Substitutions in a minibinder against the acyl carrier protein MbtL

The target was MbtL from Actinomycetes, one of the acyl carrier proteins that hold acyl chains during biosynthesis. The site was a largely helical surface, with exposed hydrophobic side chains bordered by acidic ones. All structures and effects on binding described here came from computation, and none was measured.

Target sequence: MASSSSAVTSALQSILRDDLNVDMTRVTPEARLIDDVGLDSVAFAVGMVAIEERLGVALSEEELLTCDTVGDVDAAIAAKTP

Starting minibinder, 86 residues: SLIEKFFKYVRKKEKKINASKEEEEIFEEAKKIAEEEFKKHGSLMKAIVILLVKSENFLKLYSRLRPYGNFSITKEEAEELLKKLQ

Modelled complex:
Amino acid sequence: MASSSSAVTSALQSILRDDLNVDMTRVTPEARLIDDVGLDSVAFAVGMVAIEERLGVALSEEELLTCDTVGDVDAAIAAKTP
Amino acid sequence: SLIEKFFKYVRKKEKKINASKEEEEIFEEAKKIAEEEFKKHGSLMKAIVILLVKSENFLKLYSRLRPYGNFSITKEEAEELLKKLQ
């Protein structure tokens, strides 16, 4: 029984940990970006740039700001990756 | 508005710290700057990053209020971030 679909990708984990200095014990796919992780618009801007630079995926501000959970961000990245 | 949501979250993270009158004035001036920049650019992220570049007083206050670790950003880092958001 693989649970990989319920896990945050290592790429997104690295961005949250290294670029945003997030407490990784708060990070699960179901964690809410604002209420649980504690991100704000500056953190979203840093994250958007990091996703483009590290992963080659250009999410728009609208796409990223409509994400509610960490898992939503992973899904948005996956949707932009063929 | 999105600007109002941002400032609500920043103040919520302040967690009832007894803000001085001077800090309240910094928040109010910062909101005005952010609203003006949002009108110009149509981007919340860009508006807030420009705010950090324009207001060192707000930048210092913002850096103190971040509860998830000591995420702080220098003016130079904010300027670089703004370039990348272009």

In the starting model, binder helix 3 laid M45 against target F44, A45, M48, L64 and L65, and the beginning of that helix hydrogen-bonded to target E61. Helix 5 placed L81 on target A45, V46 and V49, with binder K84 forming a salt bridge to target E53. Binder F6, Y62 and R66 gathered around target D40, while the loop after helix 4 set Y68 on target G38 and L39, and F71 on target L20. Each step altered the best design so far, called the baseline, and every substitution was in the binder.

1. With Y9→R in helix 1, predicted affinity rose. The tyrosine had rested against target I34, and the arginine did the same, so the contacts alone did not explain the gain. Arginine has a long aliphatic stem that can cover a hydrophobic neighbour, and its positive tip may have suited this acidic target. R9 became part of the baseline.

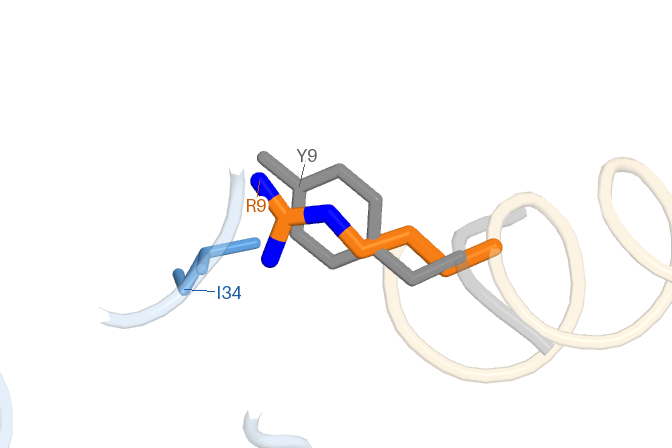
Y9→R beside target I34, with the old side chain in gray, the new one in orange and the target residue in blue. Only one of the repeated predictions is pictured each time, with dashes for its possible hydrogen bonds; some don't hold up in repeat predictions, and the text doesn't count them.

2. The substitution Y62→Q in helix 4 underperformed in silico. Tyrosine had hydrogen-bonded to target D40 while lying against D40 and V42. Glutamine found no lasting contact, and the binder adopted a different pose. An amide can also form hydrogen bonds, so what was missing was probably the reach and flat surface of the ring. Y62 stayed.

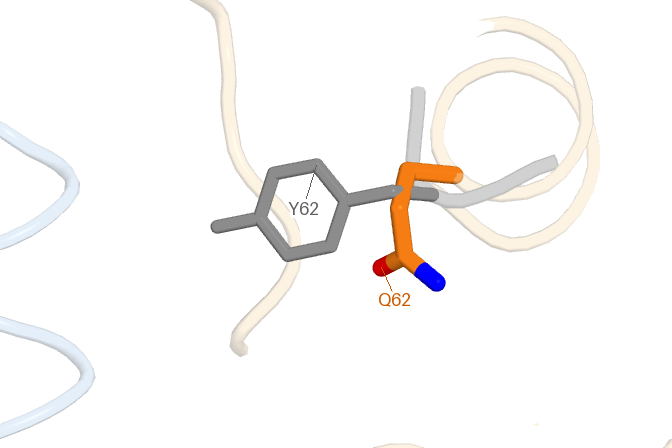
Y62→Q, with the old binder superposed on the new pose and no target residue near enough to draw.

3. Together, K8→S, Y62→I and N70→V were predicted to be severely damaging. The variant could not be placed reliably on the target. In the baseline, K8 had made no steady contact, Y62 had engaged target D40 and V42, and N70 had shared a backbone hydrogen bond with target N21. Losing the tyrosine was a plausible cause, given step 2, but its share could not be separated from the others. None was kept.

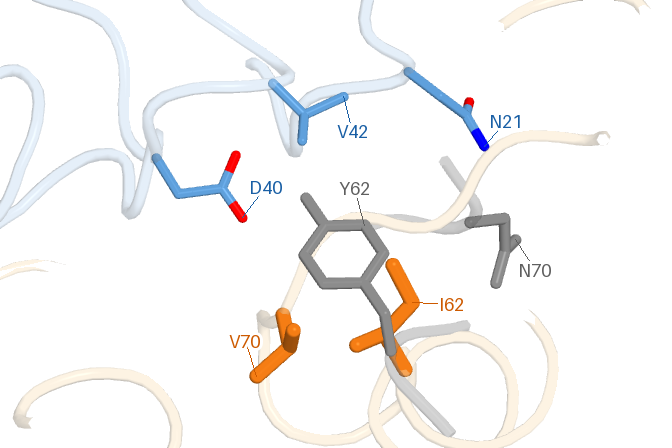
N70→V and Y62→I overlaid on the earlier pose, near target N21, D40 and V42.

4. I50→T, in helix 3, outperformed the baseline in silico. Neither isoleucine nor threonine made a persistent contact with the target, so the interface offered no direct explanation. The smaller, more polar side chain may have adjusted how this helix sat within the binder. T50 was carried forward alongside R9.

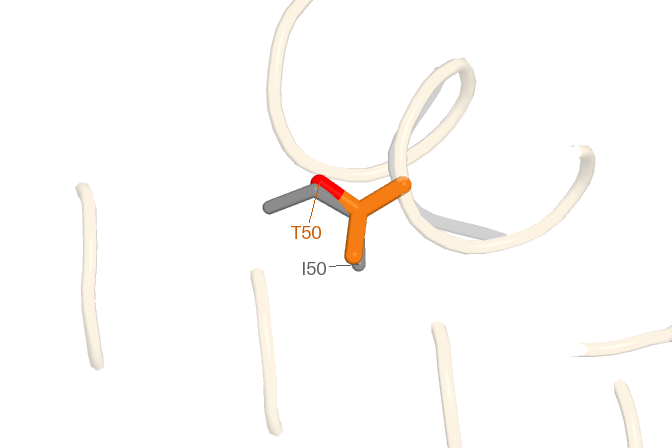
I50→T, with no target residue within drawing range.

5. When R9→Q, S43→T, L52→K and F71→A were combined, predicted affinity fell sharply. No trustworthy model of the complex emerged. R9 had by now added a hydrogen bond to the backbone of target I34, and S43 had bonded to target E61. Binder L52 and F71 had covered target V42 and L20, respectively. Putting a charge against valine and removing an aromatic ring could both have been costly, but no single substitution could be blamed. The baseline stood.

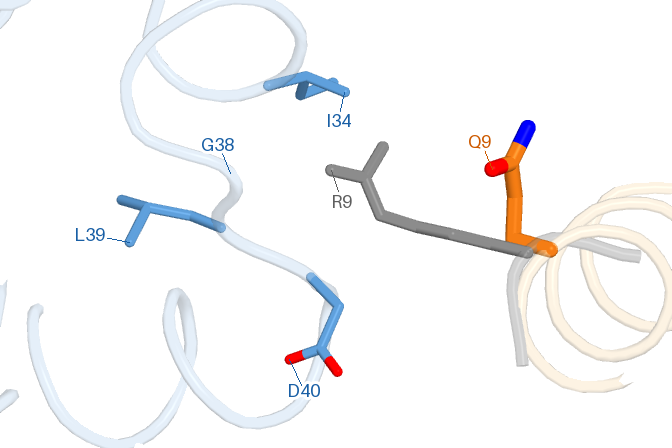
R9→Q overlaid on the earlier pose, with target I34, G38, L39 and D40.

6. F71→M, in the loop after helix 4, was predicted to be damaging. Phenylalanine had lain against target L20, whereas methionine settled on target V42. Nearby, binder Y68 lost its packing against target L20, L39 and D40. Hydrophobicity alone therefore seemed insufficient here, and the rigid ring probably helped hold the loop against the target. F71 was retained.

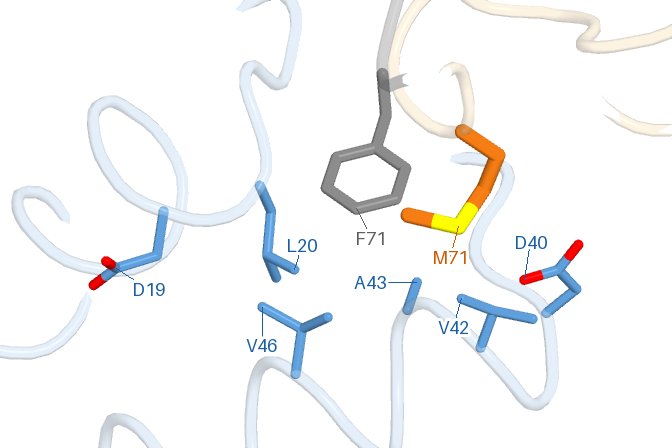
F71→M among target D19, L20, D40, V42, A43 and V46.

7. The variant carrying Y68→F, L81→H and K84→E underperformed by a wide margin in silico. The pose changed, and residue 68 moved from target L20, G38, L39, D40 and A43 over to target A45 and M48. Where L81 had covered target A45, V46 and V49, histidine only grazed target D40. E84 made no stable contact, losing the lysine's packing on target V49 and salt bridge to target E53. A polar ring on a hydrophobic patch and an acid facing an acid may have displaced helix 5, although neither was tested alone. The set was discarded.

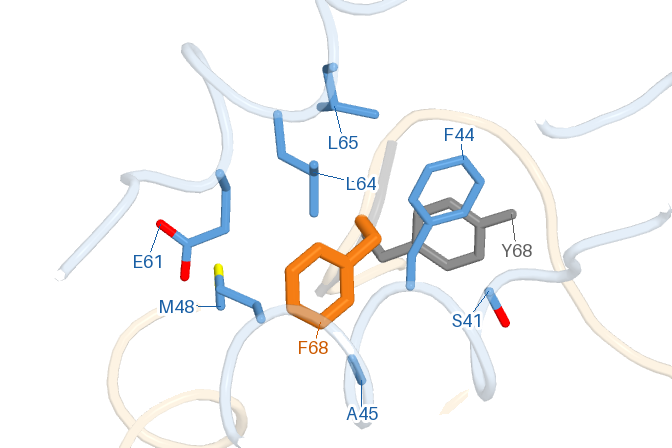
Y68→F, with the old binder superposed on the new pose, near target residues including F44, A45, M48 and E61.

8. R9→W brought a steep fall in predicted affinity. Tryptophan still touched target I34 and also reached target L65, while binder L85 gained contact with target V49. However, the hydrogen bond to the backbone of target I34 disappeared, as did the packing of binder Y68 on target D40. Since both tyrosine and tryptophan fared worse than arginine, this position seemed to prefer a flexible, positive side chain over aromatic surface. Arginine remained.

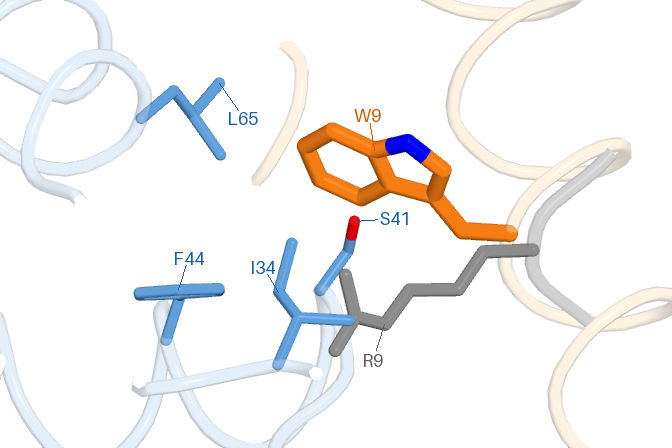
R9→W, with the old binder superposed on the new pose, beside target I34, S41, F44 and L65.

9. L44→N, M45→L, N70→I and F71→I were jointly predicted to be highly damaging. The binder had no well-defined position on the target. L44 had leaned on target S41, M45 had spread across target F44, A45, M48 and L65, and both had made backbone hydrogen bonds to target E61. N70 had only brushed target N21, and F71 had covered target L20. Branched leucine may have fitted less well than the longer methionine, and the ring at 71 was again missing, but these effects were confounded. The baseline was unchanged.

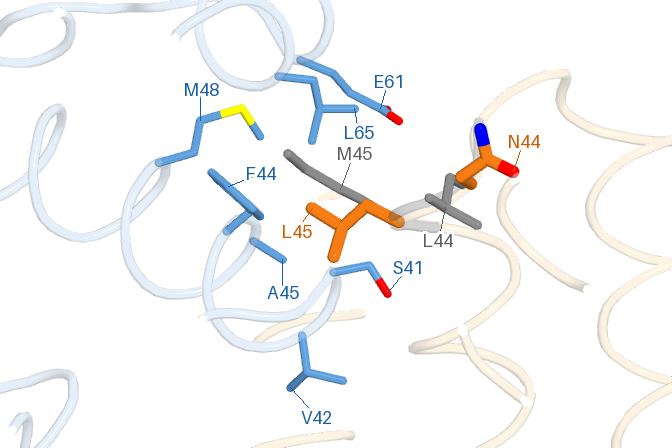
M45→L and L44→N overlaid on the earlier pose, facing target residues including S41, F44, M48, E61 and L65.

10. With Y68→M, N70→K and L85→K, predicted affinity dropped far below that of the baseline. There was no dependable pose from which to read new contacts. Y68 had spanned target L20, G38, L39, D40 and A43, N70 had lightly touched target N21, and L85 had sat on target A45. Whichever substitution mattered most, adding positive charge against an acidic target was apparently not enough in itself. None went forward.

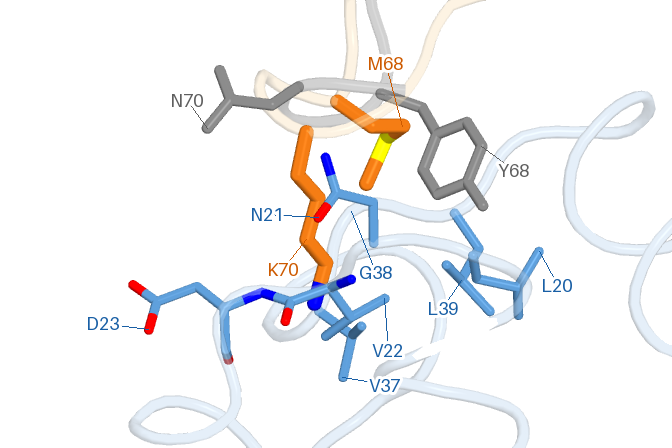
Y68→M and N70→K overlaid on the earlier pose, near target residues including L20, N21, G38 and L39.

11. The combination L2→M, F6→N, R66→S and N70→A was predicted to be advantageous. F6 had packed against target D40, whereas N6 hydrogen-bonded to target S41. M2 made a new, glancing contact with target L65, and A70 brushed target D40 instead of N21. R66 had already lost its initial salt bridge, and serine likewise stayed clear of the target. The loop's contacts also shifted: binder F71 gained a backbone hydrogen bond to target D40 and packing on target A43 and V46, while binder Y68 left target L20 and G38. Binder Y62 also stopped packing on target D40. Exchanging aromatic contact for hydrogen bonds around target D40 and S41 may have suited that polar spot, though no substitution was isolated. All four entered the baseline.

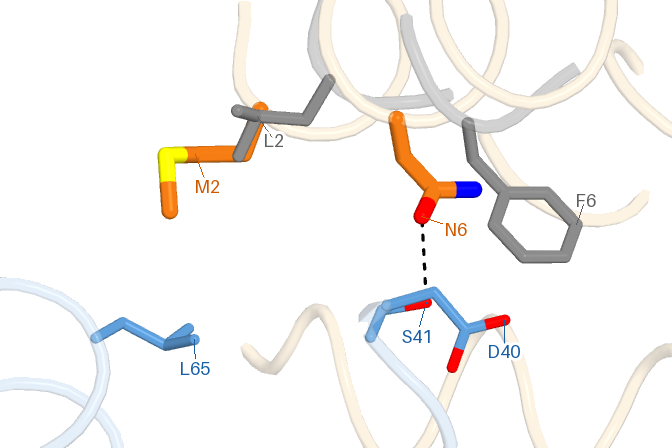
F6→N and L2→M with target D40, S41 and L65.

12. R9→Q, L44→W, V49→S and K84→R, made together, underperformed heavily in silico. No convincing bound arrangement was found. Previously, R9 had touched target I34, L44 had made a backbone hydrogen bond to target E61, binder V49 had grazed target A45, and K84 had engaged target V49 and E53. Arginine preserved the charge at 84, making the bulky tryptophan or the lost charge at 9 tempting explanations, but the cause remained unresolved. The variant was dropped.

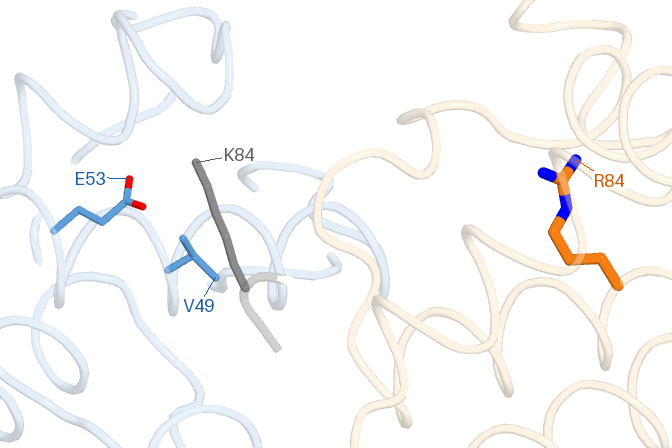
K84→R overlaid on the earlier pose, next to target V49 and E53.

13. Y62→Q was made again on the updated baseline, and predicted affinity fell greatly. Glutamine merely skimmed target D40 and V42, where tyrosine had supplied a hydrogen bond and packing. Binder M45, I48 and I73 picked up contacts with target L64, S41 and V42, respectively, while binder L85 lost target A45. Those gains apparently could not replace a ring that served a carboxylate and a hydrophobic neighbour at once. Y62 was kept.

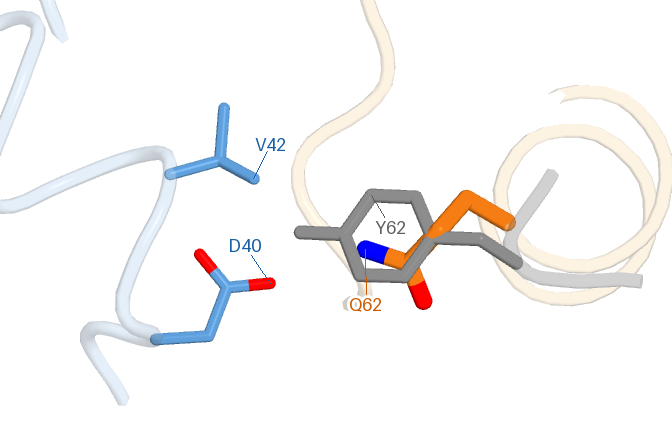
Y62→Q beside target D40 and V42.

14. K5→I, in helix 1, was predicted to be tolerated, leaving the design about level with the baseline. Neither side chain engaged the target in a sustained way, which was consistent with the lack of effect. The substitution was not adopted at this step.

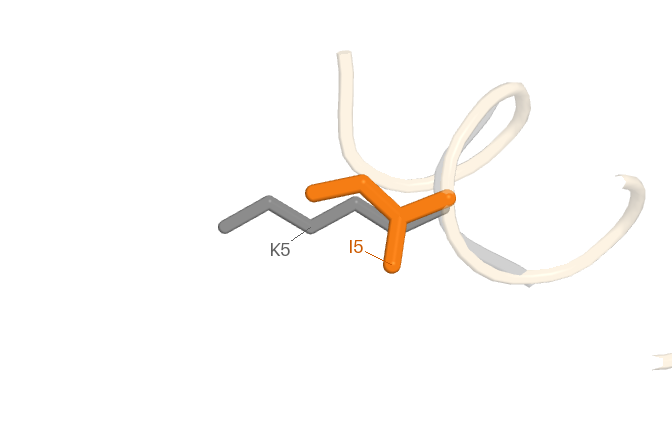
K5→I, with no target residue close enough to show.

15. The set S43→D, L44→H, I48→Y and L81→V was predicted to be strongly damaging. Serine's hydrogen bond to target E61 gave way to a like charge close to that glutamate. V81 reached only target A45, whereas leucine had also covered target V46 and V49. H44 preserved the backbone bond to target E61, and Y48 packed against target S41 and V42, which isoleucine had scarcely reached. Elsewhere, binder N6, R9 and Y62 gained contacts, but F71 lost its backbone bond to target D40 and L85 left target A45. Charge repulsion and the shorter side chain at 81 plausibly outweighed the gains, and the baseline was retained.

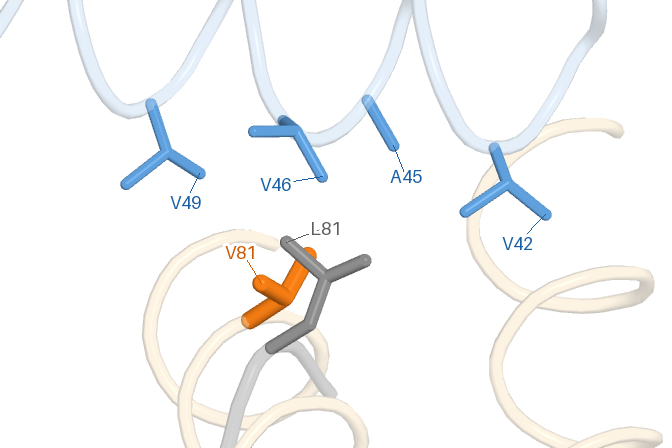
L81→V facing target V42, A45, V46 and V49.

16. K5→I, E14→M and H41→N together outperformed the baseline in silico. None of these positions, in helices 1 and 2, contacted the target steadily before or after, so the contacts left the gain unexplained. Because K5→I alone had made little difference, the benefit presumably involved the other substitutions or the combination. Removing E14 might have eased long-range repulsion from the acidic target. All three were kept.

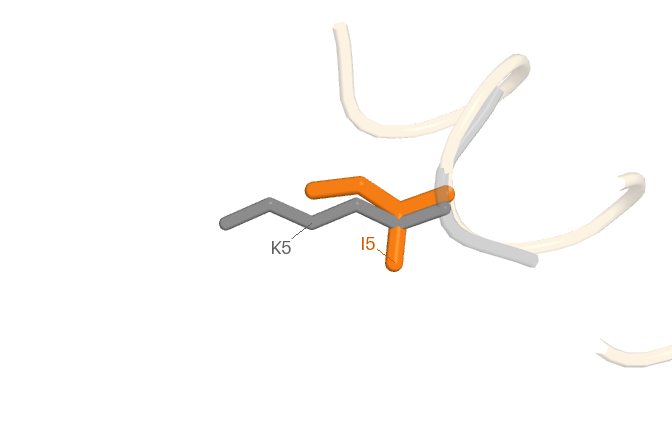
K5→I in the three-substitution variant, with no target residue near enough to draw.

The design from step 16 was the best overall and far outperformed the starting minibinder in silico, with a confidently predicted interface. It carried L2→M, K5→I, F6→N, Y9→R, E14→M, H41→N, I50→T, R66→S and N70→A.

Final sequence: SMIEINFKRVRKKMKKINASKEEEEIFEEAKKIAEEEFKKNGSLMKAIVTLLVKSENFLKLYSRLSPYGAFSITKEEAEELLKKLQ

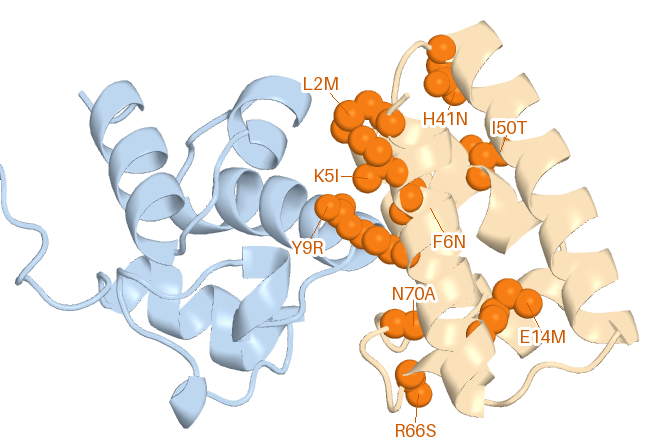
The whole final complex, with the target in pale blue, the binder in pale orange and side chains that differ from the start as orange spheres.

Against MbtL, the predictions favored hydrophobic cover over the middle of the site. Binder M45 lay on target F44, A45, M48 and L65, binder L52 on target V42, and binder L81 on target A45, V46 and V49, with binder L85 alongside. Around this core they favored partners for the polar groups: binder S43 and backbone bonds from residues 44 and 45 for target E61, binder K84 for target E53, and binder N6 for target S41. Support for these positions came from modelled contacts and combined substitutions. Single substitutions gave firmer support to tyrosine at 62, bridging target D40 and V42, phenylalanine at 71, covering target L20 and its neighbours, and arginine at 9, beside target I34.

The predictions disfavored giving up the rings at 62 and 71 or placing an aromatic residue at 9. More tentatively, they argued against acids facing target E53 or E61, and against shortening the core leucines or making them polar. Extra contacts did not reliably raise predicted affinity, whereas some substitutions away from the interface did, so the favored approach was to preserve the core and vary its surroundings.